Reading an antibody interface on a TonB C-terminal domain

The target is a TonB C-terminal domain-containing protein from Oxalobacteraceae: MERTPPRTPAAIQLAANIDAYKSLAAQQIMAANGAYTFNGRLPPLLPAIVVLDLSVGPDGELKSVRVHRSRDSEASAAALAAVRRVQELFPPAAHLMHRHARTFDFSETFLFNEQYRFQLRTLSGPQ

The starting binder is an antibody Fv: VH: QVQLVQSGAEVKKPGSSVKVSCKASGDSSIFARASWVRQAPGQGLEWMGGINLFSGKANYAPKFQDTVTITADKSTNTVYMEMRSLRSEDTAVYYCASLSYSINSEPGLNPWGQGTLVTVSS VL: QSALTQPASVSGSPGQSITISCTGTSSDIGDYAIVSWYQQHPGKAPKLMIFDDSERASGVSNRFSGSKSGNTASLTISGLQVEDEADYYCSSSDVTTSKEVFGGGTKLTVL

The predicted pose of the binder on its target:
Amino acid sequence: MERTPPRTPAAIQLAANIDAYKSLAAQQIMAANGAYTFNGRLPPLLPAIVVLDLSVGPDGELKSVRVHRSRDSEASAAALAAVRRVQELFPPAAHLMHRHARTFDFSETFLFNEQYRFQLRTLSGPQ
Amino acid sequence: QVQLVQSGAEVKKPGSSVKVSCKASGDSSIFARASWVRQAPGQGLEWMGGINLFSGKANYAPKFQDTVTITADKSTNTVYMEMRSLRSEDTAVYYCASLSYSINSEPGLNPWGQGTLVTVSS
Amino acid sequence: QSALTQPASVSGSPGQSITISCTGTSSDIGDYAIVSWYQQHPGKAPKLMIFDDSERASGVSNRFSGSKSGNTASLTISGLQVEDEADYYCSSSDVTTSKEVFGGGTKLTVL
């Protein structure tokens, strides 16, 4: 069995760029939501998509989360709940922020299947 | 392609009820949410409510909350709209519609049924 | 309840561009709602043209474009053609409740 990459107790892995940051944040969301996700190929048409806007502070504290795009109130509630289940800080963001910014802002897209389980676009694209 | 086929026209007396059906054919994975929209003669579109076929949960415009019931049968990909206590002003074409998305955030499909004329007269 | 205001009619000549407006409150159009545009020819069901404020539906000509600024959404049709003569409706869908409301509709005449 492959070993998971080590995380030292004293060191936090800093994201090198915005894409790496979003990947780490998406992995944290997936880890907090095992019962609400699905594996495998996305269907070609989806019953619901929810785009969330997230804002984090320099140390990764979630400052806000809001629905940017959705036509499905149940999917919206599920997506918001999924982000709020993350009880750890999101990755540190200070090194990616502009000099005068108060938050680091990014989006994530939730892709729901017919069972209203989700994948995240950041982790679900072609590889 | 997905097609939505609605039940046939109805003539009803005031005070009665009507139940209109809307059945999806084709790729059934698309029919997860449906809406009902009506259009009285010479008038605009009016949203009545919608339903999530997966959960069975419906929502309604306030005007229709007390007289309309929207239900679904996921096993047959069919949605129903029942309107009670019909009045002559409920004479309209009743449409069902659904919406789905592509995985690339591109525009999905929004099929509409052909419409069902409900005429309410004494 | 006419939460979304559209002009009753608009006209244009073939080849011209026209714009149809749809105005509401900040809760109807601003940051909390998603606007769609529908085309309806006489005797036919409506057809989705624009969704998510500015995204063209599958199979819709790039002559149709949507935009949203403040409390006003706009549908612009460029290169106007006779077959564009129809009724056009905007709608808004609340991102939280999924409740919809339609505008009153605009009759486009191509002269």

The site includes a loop and strand at L42 to I49, a charged stretch from R66 to S76, and E114 to Y116. Target residues have no prefix, while H: and L: mark the binder's heavy and light chains, each numbered sequentially. All structures and outcomes here are computed, and nothing is measured in a lab.

What happens when H:I103D and L:T97L are made together? H:I103, in CDR-H3, packs against L42 and P44, while L:T97, in CDR-L3, grazes S73. Predicted affinity falls sharply, and the mutant has no reliable pose. A charge probably suits that greasy patch poorly, but the pair cannot tell us which mutation is responsible.

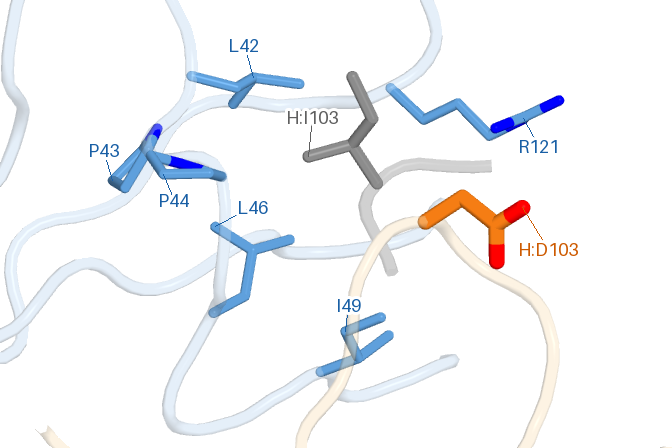
H:I103D near L42, P44 and L46, with the old side chain gray, the new one orange and target residues blue. In every panel, a dashed line is a polar contact in that particular model; only those that persist from model to model count as bonds in the text.

What about L:Y32D, at a CDR-L1 tyrosine with no lasting target contact? The mutant comes out ahead in the prediction and becomes the running best. The aspartate only brushes R66, though opposite charges may attract at a distance. Elsewhere, H:R33 now rests on D72, and L:K68 comes near the like-charged R69.

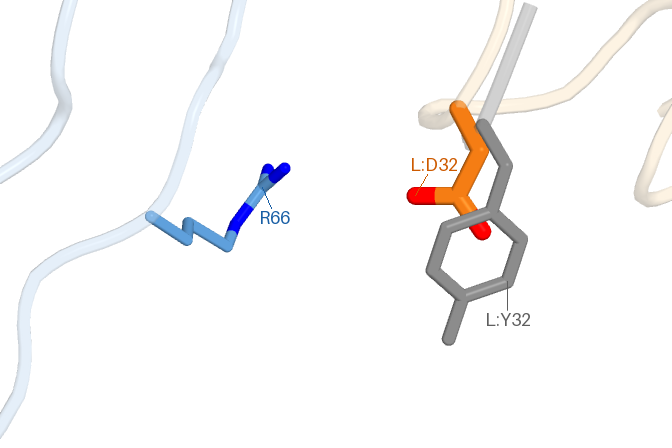
L:Y32D beside R66.

How does H:R33F fare? This CDR-H1 arginine lies against D72 and forms a salt bridge with it. The calculation strongly disfavors the mutant, which cannot be placed with confidence. Phenylalanine offers bulk without charge, probably leaving D72 short of a partner.

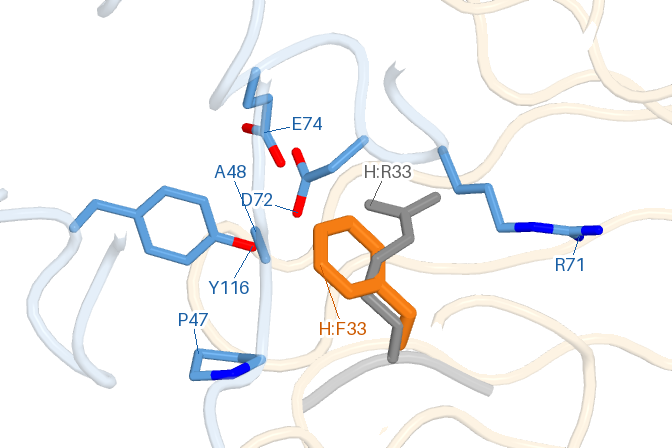
H:R33F on the earlier design's pose, near D72 and E74.

What does H:G108F do, at a CDR-H3 glycine that just reaches L45? Computed binding goes far down, and no dependable pose emerges. A ring beside leucine is chemically reasonable, but there may be no room, or the loop may need glycine's flexibility.

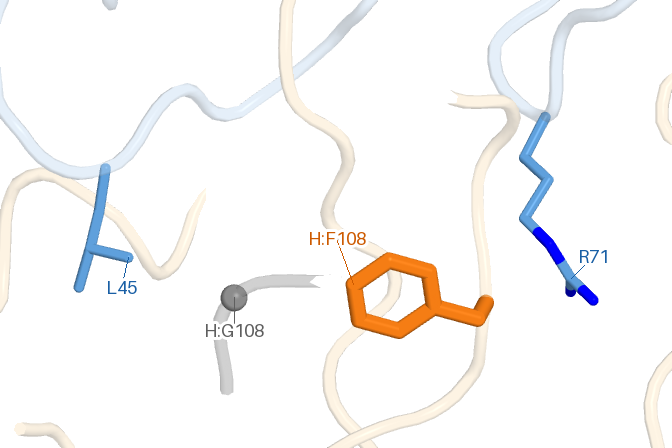
H:G108F on the earlier design's pose, with L45 and R71.

Now take L:D53Y, where a CDR-L2 aspartate makes a salt bridge with R69. Which way does it go? The mutant comes out far behind in the prediction, with its placement uncertain. Losing a negative charge beside arginine could contribute, as could the larger ring.

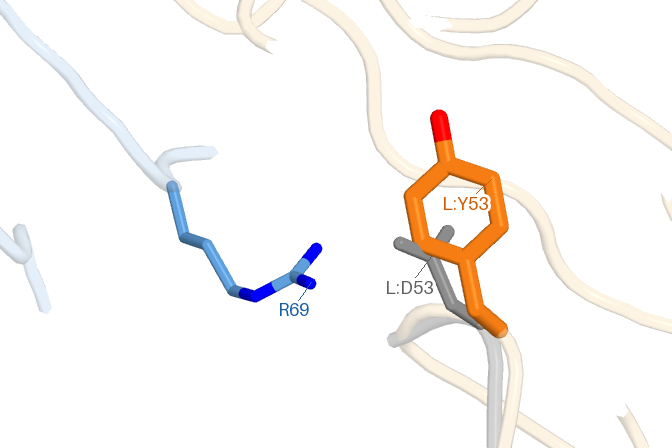
L:D53Y on the earlier design's pose, beside R69.

And L:T97I alone, at the threonine that grazes S73? Predicted affinity drops steeply, leaving no trustworthy pose. So slight a contact does not explain this, although both greasy replacements tried here remove a hydroxyl. The earlier double mutant's loss therefore need not come from H:I103D.

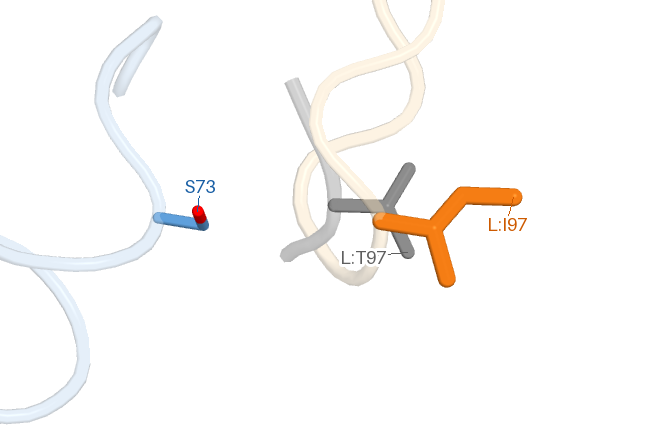
L:T97I on the earlier design's pose, beside S73.

What follows from L:I34V, which shortens a CDR-L1 side chain lying against R69 and R71? The calculation favors it, and it joins L:Y32D in the running best. Valine keeps the contact with R69. The backbone of L:D31 gains a hydrogen bond to R66, and L:S98 settles against S73 while losing its bond to the R71 backbone. L:K68 no longer sits close to R69, and the L:D53 salt bridge disappears, so that bridge seems dispensable. The smaller side chain may let the light chain seat more comfortably.

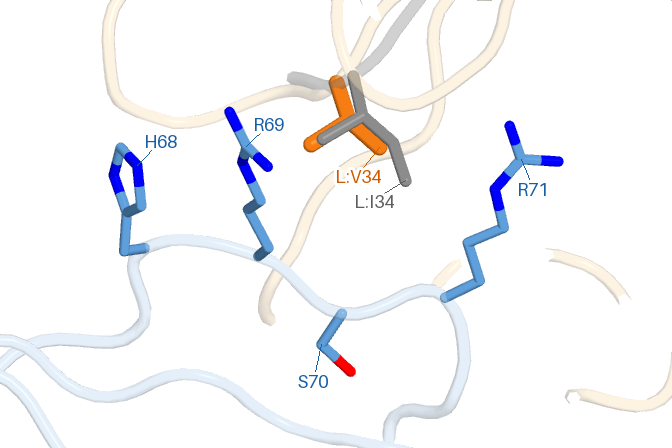
L:I34V with R69, S70 and R71.

Where does H:S55E take us? This CDR-H2 serine hydrogen-bonds to E74. Computed binding goes down a long way, and the model finds no convincing arrangement. The likely trouble is that a small hydrogen-bond donor becomes a longer acid facing another acid.

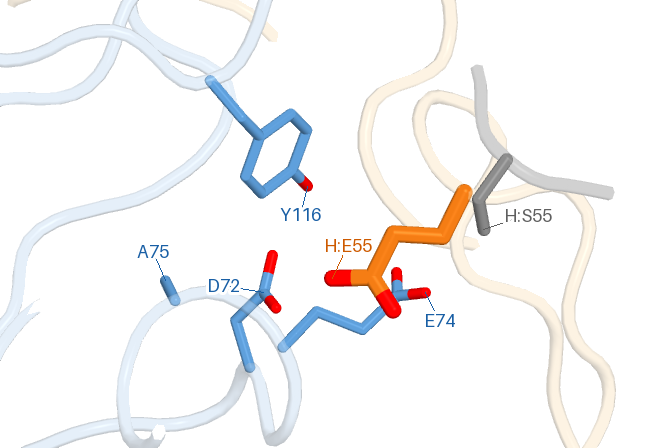
H:S55E on the earlier design's pose, near D72, E74 and Y116.

What if H:L99N and L:V95I come together? H:L99, in CDR-H3, leans on R71. L:V95, in CDR-L3, sits against V67 and R69, and its backbone hydrogen-bonds to S76. The pair is heavily disfavored by the calculation and yields no reliable pose. Lost nonpolar packing at the first position or crowding at the second could be responsible.

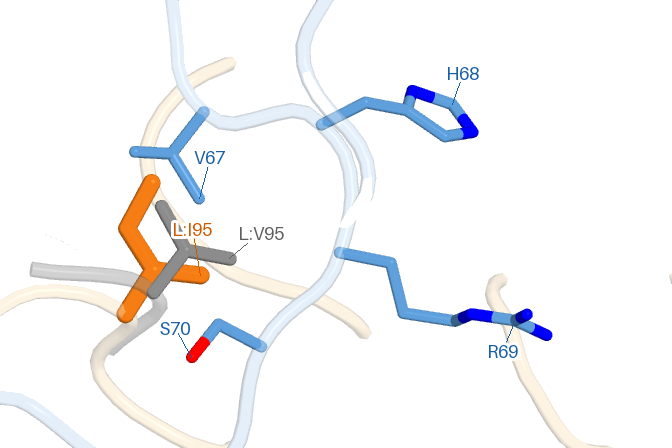
L:V95I with V67, H68 and R69.

How about L:V95R by itself, at that same valine against V67 and R69? Predicted affinity falls a long way, with no settled pose. Arginine brings positive charge toward R69, and both replacements tried here are larger than valine, which suggests limited space.

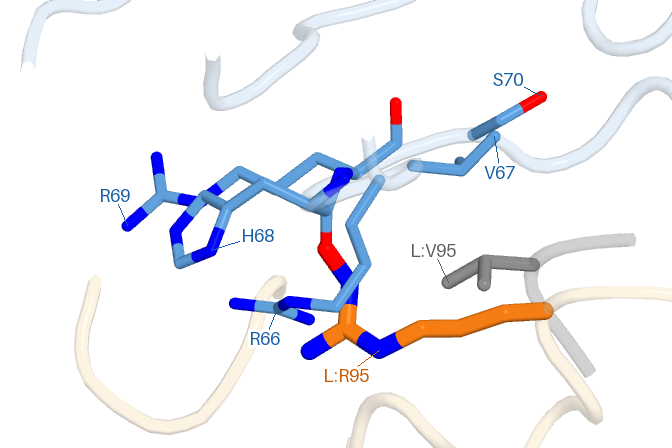
L:V95R with R66, V67 and R69.

What do you expect from L:S36R, where a CDR-L1 serine hydrogen-bonds to R71? In the prediction it lands far behind, and its position on the target is unclear. A long, positive side chain probably both crowds and repels R71.

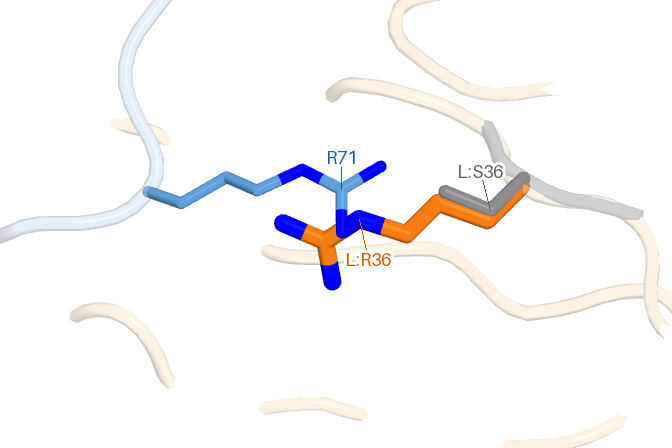
L:S36R on the earlier design's pose, beside R71.

What comes of H:S102N with H:S105G, both in CDR-H3? H:S102 lightly touches P44, L45 and I49, while H:S105 by now has no stable contact. Computed binding goes up, and both mutations enter the running best. The asparagine only skims P44, L45 and L46, but the glycine backbone hydrogen-bonds to R69. The H:N104 backbone gains a bond to R121 and L:D52 a salt bridge to R69, while H:L99 loosens from R71. The loop may be presenting its backbone better, though neither mutation can be credited alone.

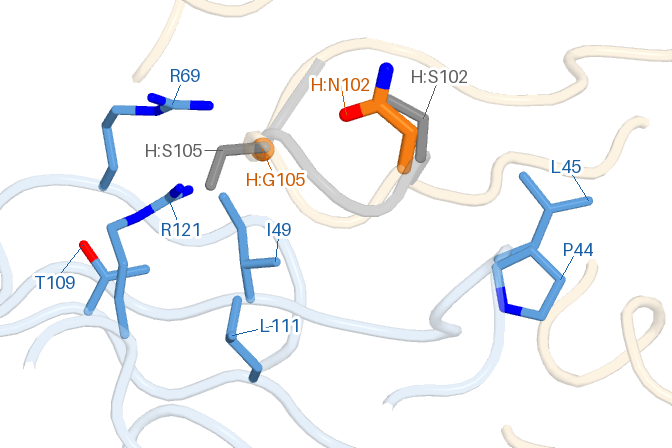
H:S102N and H:S105G with P44, L45, R69 and R121.

How do H:Y101W and L:D94N play out together? H:Y101, in CDR-H3, lies over P47, A48 and I49 and makes a backbone-to-backbone hydrogen bond with L46. L:D94, in CDR-L3, grazes S70. This mutant comes out behind in the prediction. Tryptophan keeps the tyrosine's contacts and adds R71, and asparagine still grazes S70, so the contacts do not explain the decline. Either extra bulk or the lost negative charge might.

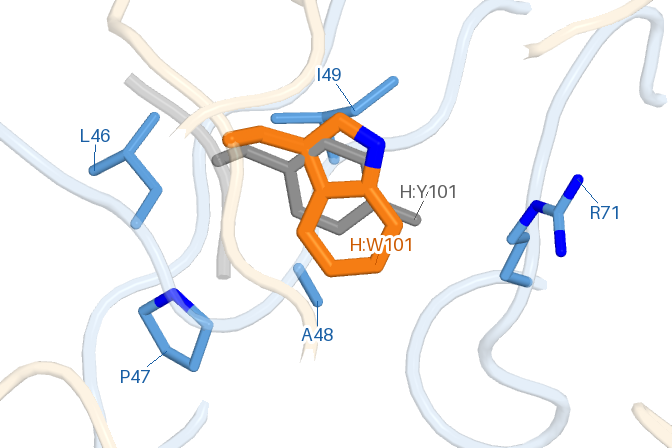
H:Y101W with L46, P47, I49 and R71.

And H:I30V? This CDR-H1 isoleucine rests on L45, with a backbone hydrogen bond to E114. Predicted affinity is about the same, so the running best keeps isoleucine. Valine still meets L45 but the bond to E114 goes, suggesting that the nonpolar contact matters more.

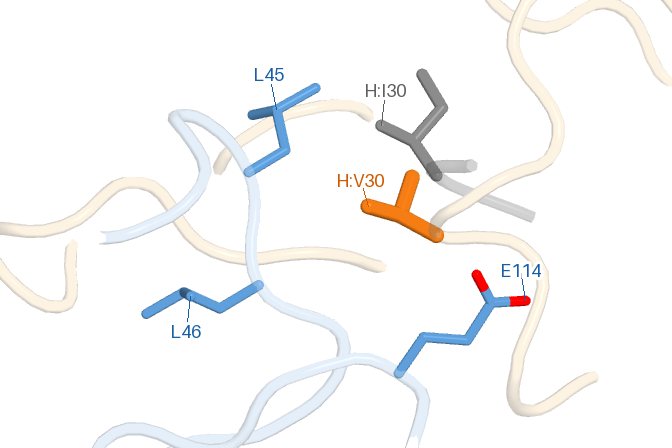
H:I30V with L45, L46 and E114.

What is the effect of H:L99P, now that this leucine only brushes P47 and R71? The calculation disfavors it by a wide margin. Proline still grazes P47, but H:Y101 loses its packing on P47 and H:I103 its packing on Q127. Since the asparagine-containing mutant also lost heavily, leucine may support the shape of CDR-H3.

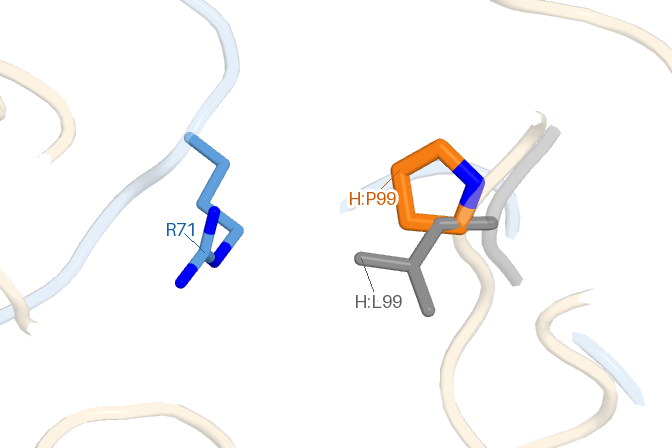
H:L99P beside R71.

The best design overall carries L:Y32D, L:I34V, H:S102N and H:S105G. It comes out far ahead of the start in the prediction, with a moderately confident interface: VH: QVQLVQSGAEVKKPGSSVKVSCKASGDSSIFARASWVRQAPGQGLEWMGGINLFSGKANYAPKFQDTVTITADKSTNTVYMEMRSLRSEDTAVYYCASLSYNINGEPGLNPWGQGTLVTVSS VL: QSALTQPASVSGSPGQSITISCTGTSSDIGDDAVVSWYQQHPGKAPKLMIFDDSERASGVSNRFSGSKSGNTASLTISGLQVEDEADYYCSSSDVTTSKEVFGGGTKLTVL

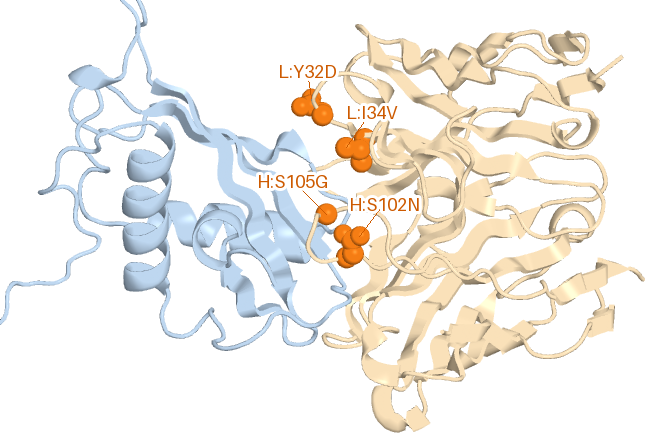
The whole final complex, with the target pale blue, the binder pale orange and side chains that differ from the start as orange spheres.

So what does this target want? Along L42 to I49, the predictions favor nonpolar cover from H:I30, H:A32, H:Y101, H:I103 and H:L109, with valine equally acceptable at H:30. The acids D72 and E74 are met by positive or hydrogen-bonding partners: H:R33 for the first, and H:N52, H:S55 and H:K57 for the second. H:F54 covers E114 to Y116, although it was never varied.

Around R66, R69 and R71, the predictions favor acids and compact side chains. In the final model, L:D32 forms a salt bridge with R66, and L:D52 with R69 and R71. L:V34 lies against the latter two, L:S36 hydrogen-bonds to R71, and L:V95 rests on V67. The backbone of CDR-H3 reaches R69 and R121.

They argue against an acid facing E74, arginines facing the target's arginines, and aromatic replacements for H:R33 or L:D53. They also favor keeping H:L99, H:G108 and L:T97, which hardly touch the target but may hold their loops in shape.